The target was a DUF429 domain-containing protein from Thermoprotei, possibly a single domain of it. The site was a helical surface, with D41, I44, A45 and Y48 along one stretch and V100, K101, R104, M105, S108 and L109 along another, once the chain below is counted from its first residue.

Target sequence: MEKAYVGIDLAANPKRCTGYAVITCGSRCILSLAKCLYSDDDIIAAVYDLKRCGRLVIALDAPFKISNGMRDVDRKMVSMGLKVLPPGFKHMRSLTLRAVKLVRMLNSLDIVDIYETHPRSALLNSGCNNIDELLMKFSISLGSYSLDNLTKDVRDAIIASIVSYCIDLKCCLKVEGSEGAIWLLDRVCKA

Starting binder, a 118-residue nanobody: EVQLQESGGGLVQAGGSLRLSCAASGSIGDILLMGWYRQAPGKQREVVAVIFSGSLTIYVDSVKGRFTISRDNAKNTVYLQMNSLKPEDTAVYYCNVLYDDLDLREEWGKGTLVTVSS

The predicted pose of the binder on its target:
């Protein structure tokens, strides 16, 4: 059975691109899908299309528990030199509200395990300079995709899908606080 | 307090049809999803069909083409039309509603037994 690893770079506004990326692994791993999605229904349908791959790991670029102010996991990210947005920003509140609802709807499919990630921080912590290096270190083929032809949102979703892959293979860095965790990548490249 | 009321279960011969319904008795705000789940003896509960607020419908493969989920927002009711029933469809069927409110409340029905005899 082929395994699938999903990365989602969620936009707060469904009229803007949500990056969606899928890595599939049989004997080898390949980036099998990388595109923009918009509505929650489109995201749910895309995830459900992967149901024959069994239980799915999804790394989501959004917090999906409502919190007042900066979480202690956010403070840990800052202490590691990783950028986080200040709590209470309009964009972050809208993003979190969408994410909470989307996660509840995805969980209704009963085939997903969803984790919070921050793709830019994952790449920075990995020590790799770009996504090409990261894919090479994890032996993931681009297939027919060219990274230069993809938007930032889709490229961030690709990084999130690599975090998904590493969560299942236990090669992630977990930044754990009392309120939850953010999943990044272990250092795999020389700084 | 919202209480889900399921109806339409029963005993039916293979090849037959049943229509399940699930009506909420309380006030209903916006809904993110309504769904039907089932649990056969000795098995875990599984999704049967879900209808989302944007009208997307999802069916488990074993019922696709045979079952139809629909909703009547005026009556606060979700339906499951079950055609071409098979003995493996025998289970307790549960209604589920996820509300689009500040608490994101989720409610489950008590279940209705569907028995399909060969």
């Amino acid at each position: 059975m082929e395994k699938a690893y999903v990365g989602i770079d969620l936009a707060a506004n469904p009229k803007r691109c949500t990056g969606y990326a899928v890595i599939t692994c049989g004997s080898r791993c390949i980036l099998s899908l990388a595109k923009c999605l918009y509505s929650d229904d489109d995201i749910i349908a895309a995830v459900y299309d992967l149901k024959r791959c069994g239980r799915l790991v999804i790394a989501l670029d959004a917090p999906f528990k409502i919190s007042n102010g900066m979480r202690d996991v956010d403070r840990k990210m800052v202490s590691m030199g990783l950028k986080v947005l200040p709590p209470g920003f309009k964009h972050m509140r809208s993003l979190t509200l969408r994410a909470v609802k989307l996660v509840r709807m995805l969980n209704s499919l009963d085939i997903v395990d969803i984790y919070e990630t921050h793709p830019r921080s994952a790449l920075l912590n990995s020590g790799c300079n770009n996504i090409d290096e990261l894919l090479m270190k994890f032996s993931i083929s681009l297939g027919s995709y060219s990274l230069d032809n993809l938007t930032k949102d889709v490229r961030d979703a690709i990084i999130a899908s690599i975090v998904s892959y590493c969560i299942d293979l236990k090669c992630c860095l977990k930044v754990e606080g009392s309120e939850g965790a953010i999943w990044l990548l272990d250092r795999v490249c020389k700084a | 307090e919202v209480q889900l009321q399921e109806s339409g279960g029963g005993l039916v011969q293979a090849g037959g049809s049943l229509r399940l319904s699930c009506a909420a008795s309380g006030s209903i705000g916006d809904i993110l999803l309504m769904g039907w789940y089932r649990q056969a003896p000795g098995k875990q509960r599984e999704v049967v069909a879900v209808i989302f607020s944007g009208s997307l419908t999802i069916y488990v493969d074993s019922v696709k083409g045979r079952f139809t989920i629909s909703r009547d927002n005026a009556k606060n009711t979700v339906y499951l039309q079950m055609n071409s029933l098979k003995p493996e469809d025998t289970a307790v069927y549960y209604c589920n509603v996820l509300y689009d409110d500040l608490d994101l409340r989720e409610e489950w029905g008590k279940g209705t037994l569907v028995t399909v005899s060969s």

Nanobody numbering here is also sequential, not an antibody scheme. All structures and outcomes came from computation rather than measurement.

## Round 1: M34A/E106S

The binder's M34, in CDR1, had no steady contact, while E106, in CDR3, formed a salt bridge with the target's R104. The pair of edits came out ahead in the prediction and became the current lead. A34 stayed off the target and S106 only grazed R104. The salt bridge was evidently dispensable, but the contacts did not explain the gain or assign it to either edit.

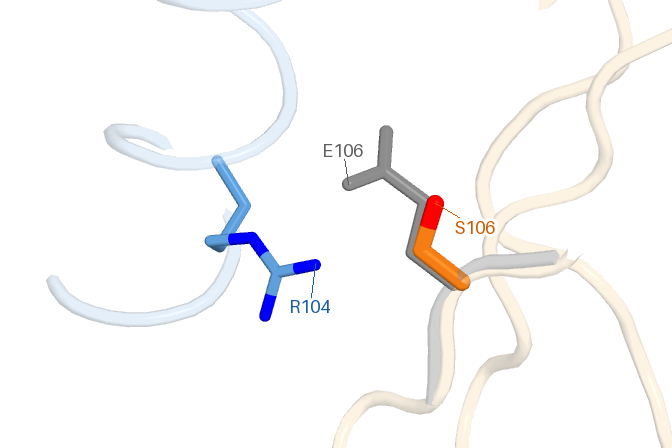
E106S beside the target's R104, with the old side chain gray, the new one orange and target residues blue, as in all the close-ups. Only one of the repeated predictions is pictured each time, with dashes for its possible hydrogen bonds; the text goes by what most predictions agree on, which may be fewer bonds.

## Round 2: L32I

L32, in CDR1, rested against the target's K101 and M105. Its isomer underperformed badly in silico. I32 reached the same two residues, so the contacts gave no explanation. Isoleucine branches next to the backbone, and that shape may have fitted the surface or the loop less well.

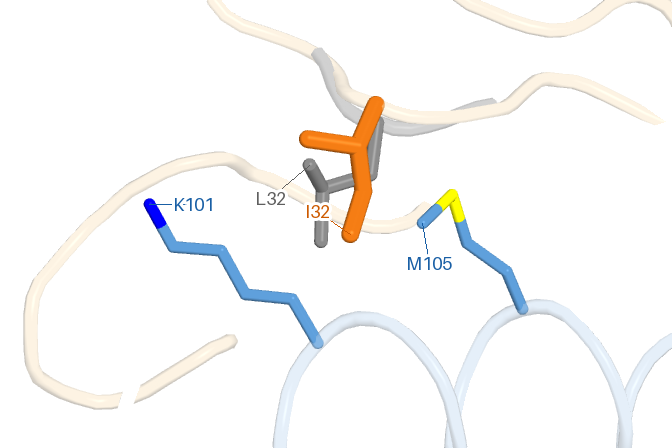
L32I with the target's K101 and M105.

## Round 3: S55A/L56N

In CDR2, S55 brushed the target's D41, while L56 lay across D41, I44 and A45 and hydrogen-bonded to D41 through its backbone. This variant came out far behind in the prediction. It could not be placed on the target with confidence. Putting a polar amide over the nonpolar I44 and A45 was the likelier cause, though S55A was not tested separately.

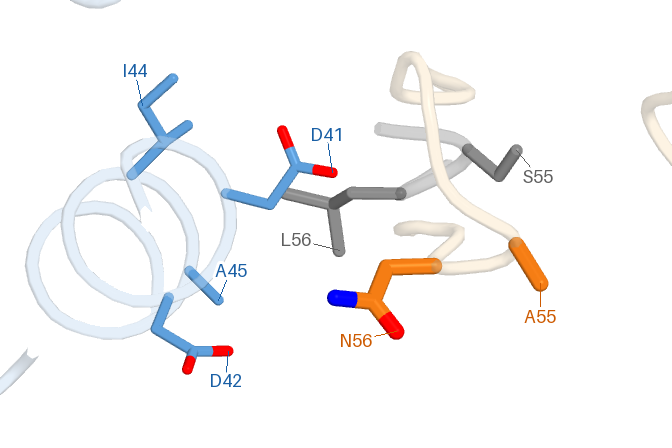
S55A/L56N with the target's D41, D42, I44 and A45.

## Round 4: D100T/S106M

Both edits fell in CDR3, where D100 made a salt bridge with the target's K101 and S106 skimmed R104. In silico, the result underperformed the current lead by a wide margin. T100 hardly reached K101, M106 found no steady partner, and the binder's L104 stopped packing against R104. The lost charge pair, a disturbed loop or both could have been responsible.

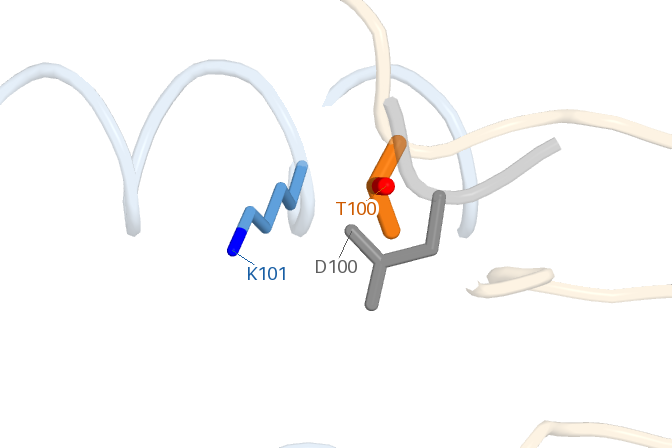
D100T beside the target's K101.

## Round 5: L104Y

The binder's L104, in CDR3, nestled against the target's V100, K101 and R104, with a backbone hydrogen bond to R104. Tyrosine came out well behind in the prediction. It kept all of those contacts, leaving the drop unexplained. Perhaps a long, flat ring suited the spot less than a compact aliphatic group.

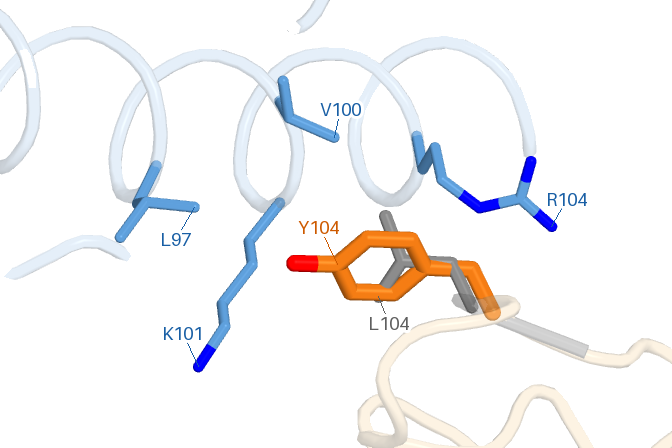
L104Y among the target's L97, V100, K101 and R104.

## Round 6: G54Q/L98M

G54, in CDR2, had only a glancing contact with the target's D41, and L98, in CDR3, leaned on R104. The double edit underperformed heavily in silico. Q54 now lay against D41, and M98 still met R104, so no lost contact accounted for it. Glycine allows backbone angles that other residues resist, and replacing it may have strained the loop; methionine's flexibility was another possible cost.

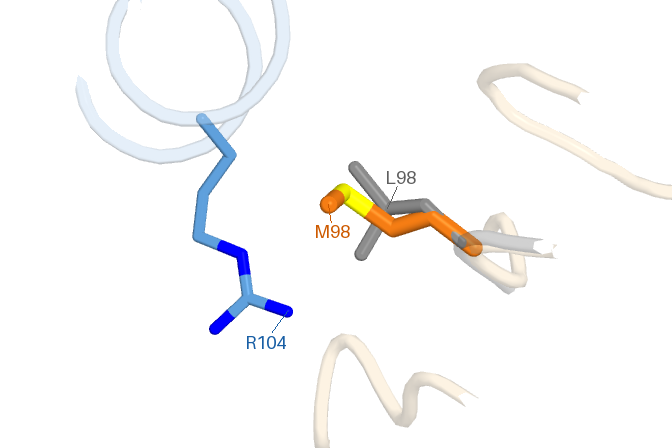
L98M beside the target's R104.

## Round 7: V50W

V50, at the base of CDR2, made no steady contact with the target. With tryptophan there, the design outperformed the current lead in silico and replaced it. W50 reached the target's Y48 and L109, probably covering hydrophobic surface that valine was too short to touch. The gain came even though the binder lost Y59's backbone hydrogen bond to Y48 and the salt bridge between its framework D61 and the target's K51.

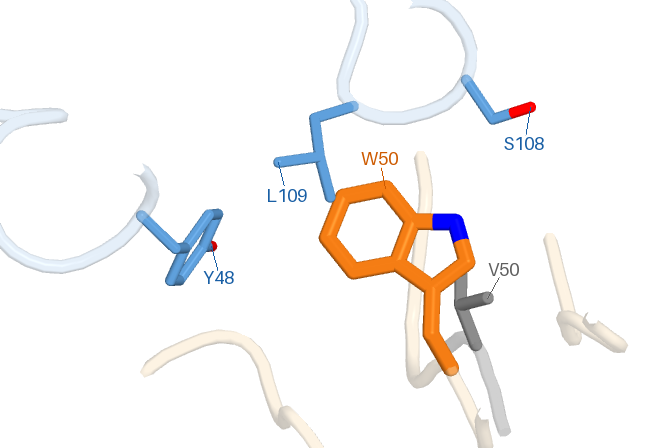
V50W with the target's Y48, S108 and L109.

## Round 8: L33V/L98V

By now L33, in CDR1, only brushed the target's M105 and S108, while L98 sat against R104 and M105. Shortening both came out ahead in the prediction, and the variant was carried forward. V33 settled against M105, and V98 kept R104. Elsewhere, L32 added R104 to its partners and W50 hydrogen-bonded to the backbone of S108, while S55 lost a backbone hydrogen bond to D41. The smaller side chains may together have let the binder seat more snugly.

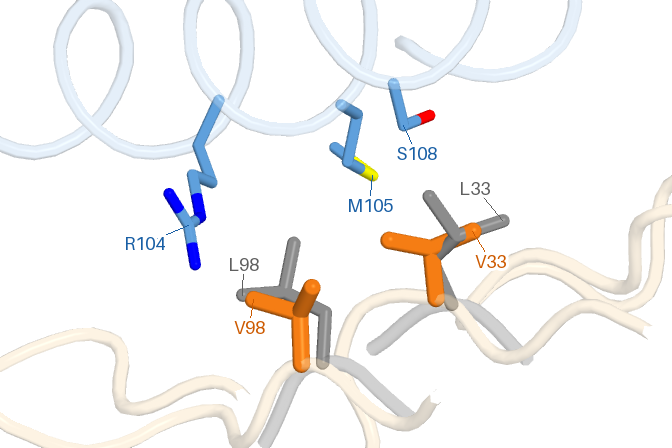
L33V/L98V facing the target's R104, M105 and S108.

## Round 9: L56K/Y59D

L56 still covered the target's D41, I44 and A45, and Y59, also in CDR2, was only just in reach of Y48. The prediction put this variant behind the current lead. K56 retained its packing and backbone hydrogen bond with D41 but let go of I44 and A45, while D59 remained marginal. New backbone hydrogen bonds from G54 and S55 to D41 did not rescue the design, suggesting that nonpolar cover at position 56 mattered more.

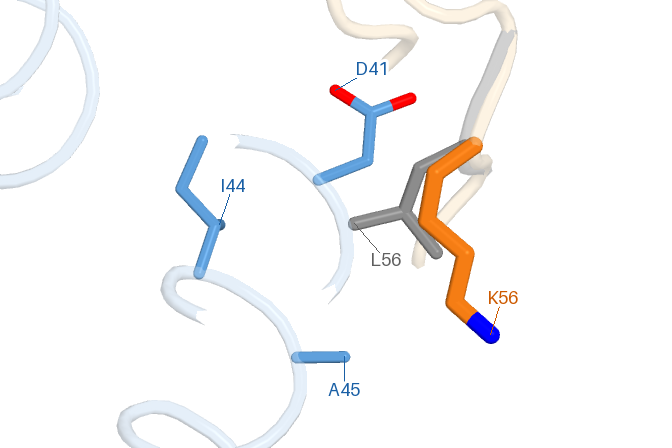
L56K with the target's D41, I44 and A45.

## Round 10: F52V/Y59S

F52, in CDR2, bridged the target's I44 and M105, whereas Y59 merely grazed Y48. The pair came out a long way behind in the prediction. V52 held only I44, the binder's V33 lost M105, and S59 stayed peripheral. Valine looked too small to span the two helices, although the edit at 59 could also have contributed.

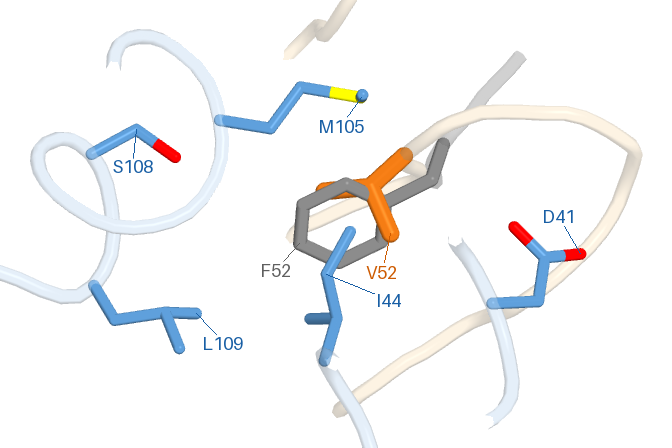
F52V with the target's D41, I44, M105, S108 and L109.

## Round 11: F52V

Here the ring between the target's I44 and M105 was replaced with Y59 left in place. The single edit also underperformed severely in silico. This time V52 held M105 and missed I44. The binder's D100 stopped packing against K101, and S106 gained a hydrogen bond to R104. F52V was thus enough for a large loss, probably because valine could reach either side of the gap but not both.

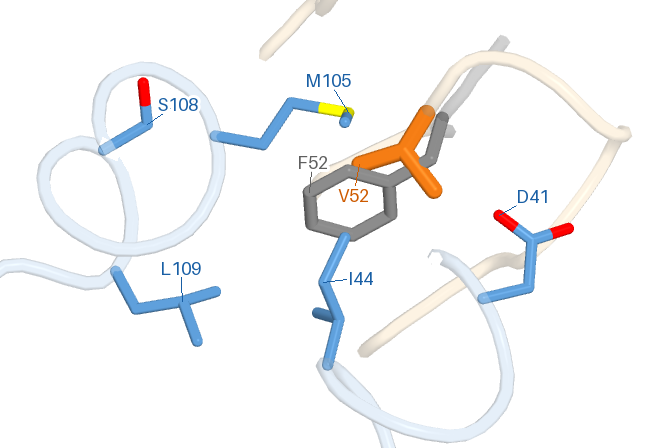
F52V on its own, with the target's D41, I44, M105, S108 and L109.

## Round 12: W50V/V98L

These edits restored two starting residues. W50 had been lying against the target's Y48, S108 and L109 and hydrogen-bonding to the S108 backbone, while V98 touched R104. The reversion came out behind in the prediction. V50 scarcely reached S108, L98 kept R104, and L32 and D100 lost packing against R104 and K101, respectively. The binder's F52 and I58 picked up L109 and its framework Y37 bonded to the S108 backbone, but these seemed incomplete substitutes for the tryptophan, consistent with round 7.

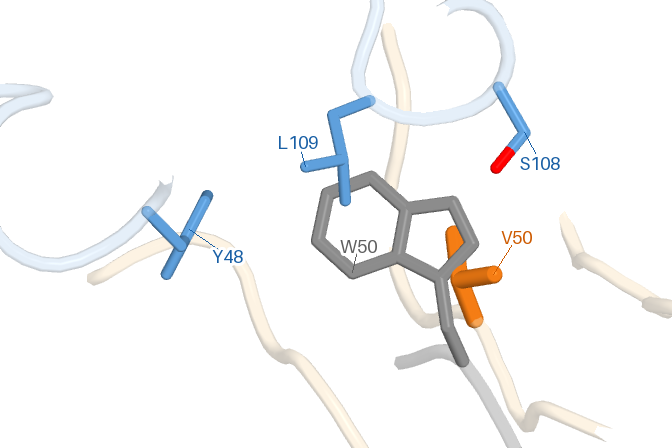
W50V with the target's Y48, S108 and L109.

## Round 13: S55R/D100T

S55 sat at the fringe of the target's D41, and D100 both lay against K101 and formed a salt bridge with it. The variant came out about level in the prediction, and the current lead stayed. R55 made little contact with D41, and T100 had no steady partner. Unless the arginine was compensating, the salt bridge contributed little. That cast suspicion on S106M in round 4, although the surrounding design had since changed.

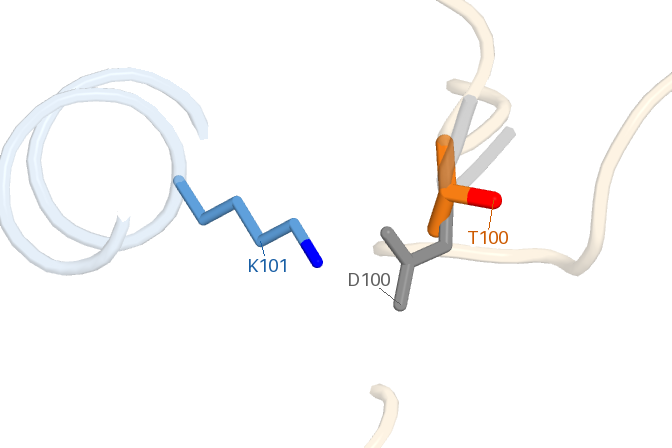
D100T near the target's K101.

## Round 14: S53T/L56D

In CDR2, S53 lightly touched the target's M105, and L56 had its usual hold on D41, I44 and A45. In silico this pair drastically underperformed, and no reliable binding arrangement emerged. Aspartate would have removed the nonpolar cover and put a negative charge beside D41. That fitted the earlier losses with asparagine and lysine, though position 56 was never edited alone.

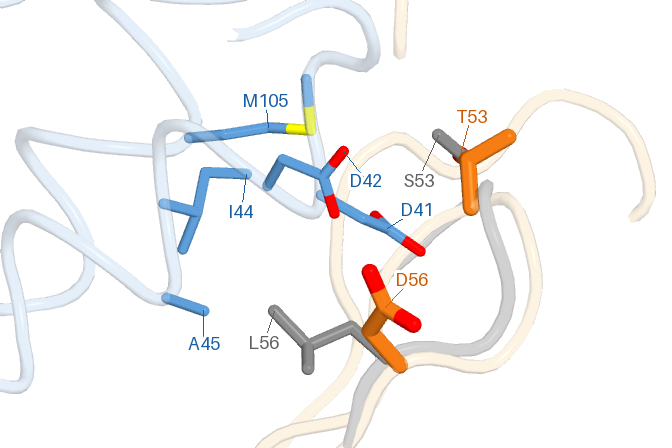
S53T/L56D overlaid on the current lead's pose, with the target's D41, D42, I44, A45 and M105.

## Round 15: L32T/S53K

L32 spanned the target's K101, R104 and M105, and S53 lay at the edge of M105. The edits left the design far behind in the prediction. T32 kept only M105, and K53 brought a positive charge close to K101. The binder's V33 lost M105 and its L104 stopped packing against V100 and R104, although L102 gained V100 and Y99 a backbone hydrogen bond to R104. Repulsion and reduced packing were both plausible causes; like isoleucine, threonine also branches next to the backbone.

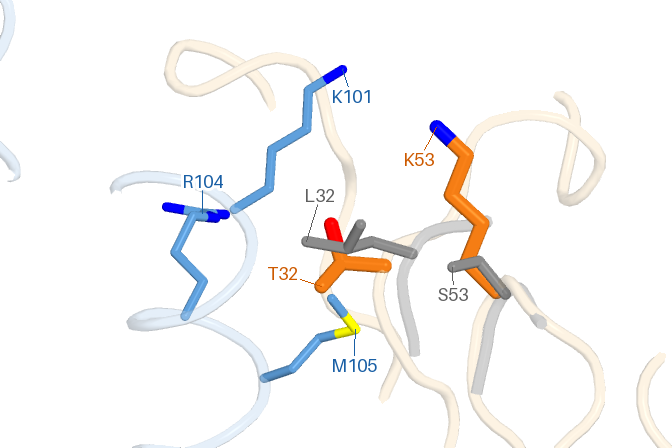
L32T/S53K with the target's K101, R104 and M105.

## Round 16: F52Y/I58V

F52 linked the target's I44 and M105, and I58, also in CDR2, rested on Y48. Conservative as they were, these edits underperformed greatly in silico. Y52 kept both partners and added hydrogen bonds to S108 and the M105 backbone. V58 still touched Y48, and Y59 regained its backbone bond there, but V33 and D100 lost packing against M105 and K101. Accommodating the hydroxyl may have shifted the binder, though the shorter V58 could have shared the cost.

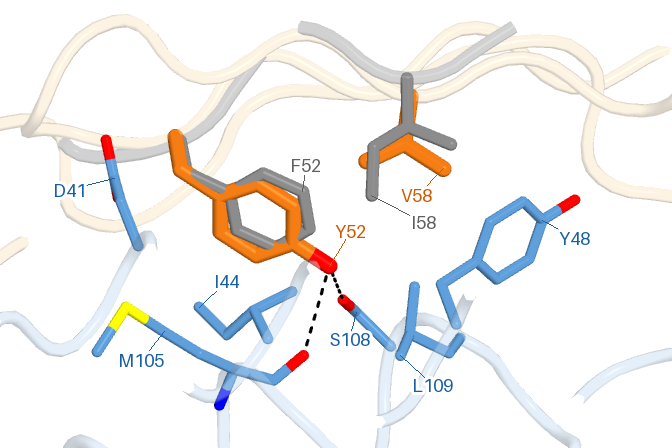
F52Y/I58V with the target's D41, I44, Y48, M105, S108 and L109.

## The resulting design

The best design was the one from round 8, carrying L33V/M34A/V50W/L98V/E106S. It came out far ahead of the start in the prediction, with a confidently modelled interface.

Final sequence: EVQLQESGGGLVQAGGSLRLSCAASGSIGDILVAGWYRQAPGKQREVVAWIFSGSLTIYVDSVKGRFTISRDNAKNTVYLQMNSLKPEDTAVYYCNVVYDDLDLRSEWGKGTLVTVSS

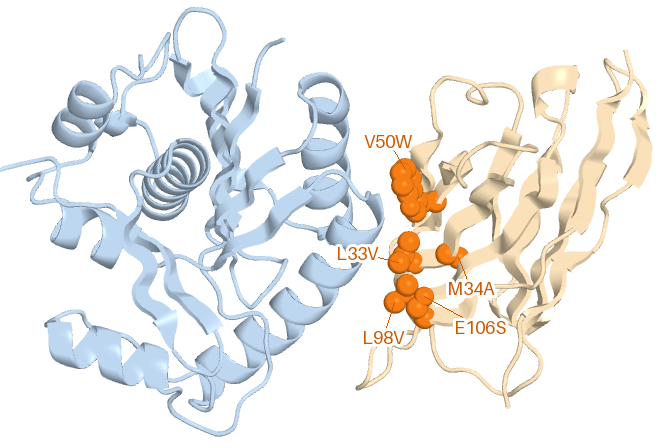
The final complex, with the target pale blue, the binder pale orange and side chains that differ from the start as orange spheres.

## What this target wanted

The predictions favored well-fitted hydrophobic side chains across both helices. In CDR2, that meant a large aromatic at 50 against the target's Y48, S108 and L109, phenylalanine at 52 spanning I44 and M105, and leucine at 56 over I44 and A45, with I58 on Y48. Leucines at binder positions 32 and 104 were preferred against the target's K101 and R104, whose long side chains offer nonpolar surface despite their charged tips. Valines at 33 and 98 were favored as a pair, facing M105 and R104.

Salt bridges appeared to count for less, and extra hydrogen bonds did not rescue designs that lost packing. The predictions argued against shrinking 50 or 52, isoleucine or threonine at 32, and tyrosine at 104. Less directly, since those edits came in pairs, they also disfavored polar or charged residues at 56, a hydroxyl on the ring at 52, and a positive charge at 53 near the target's K101.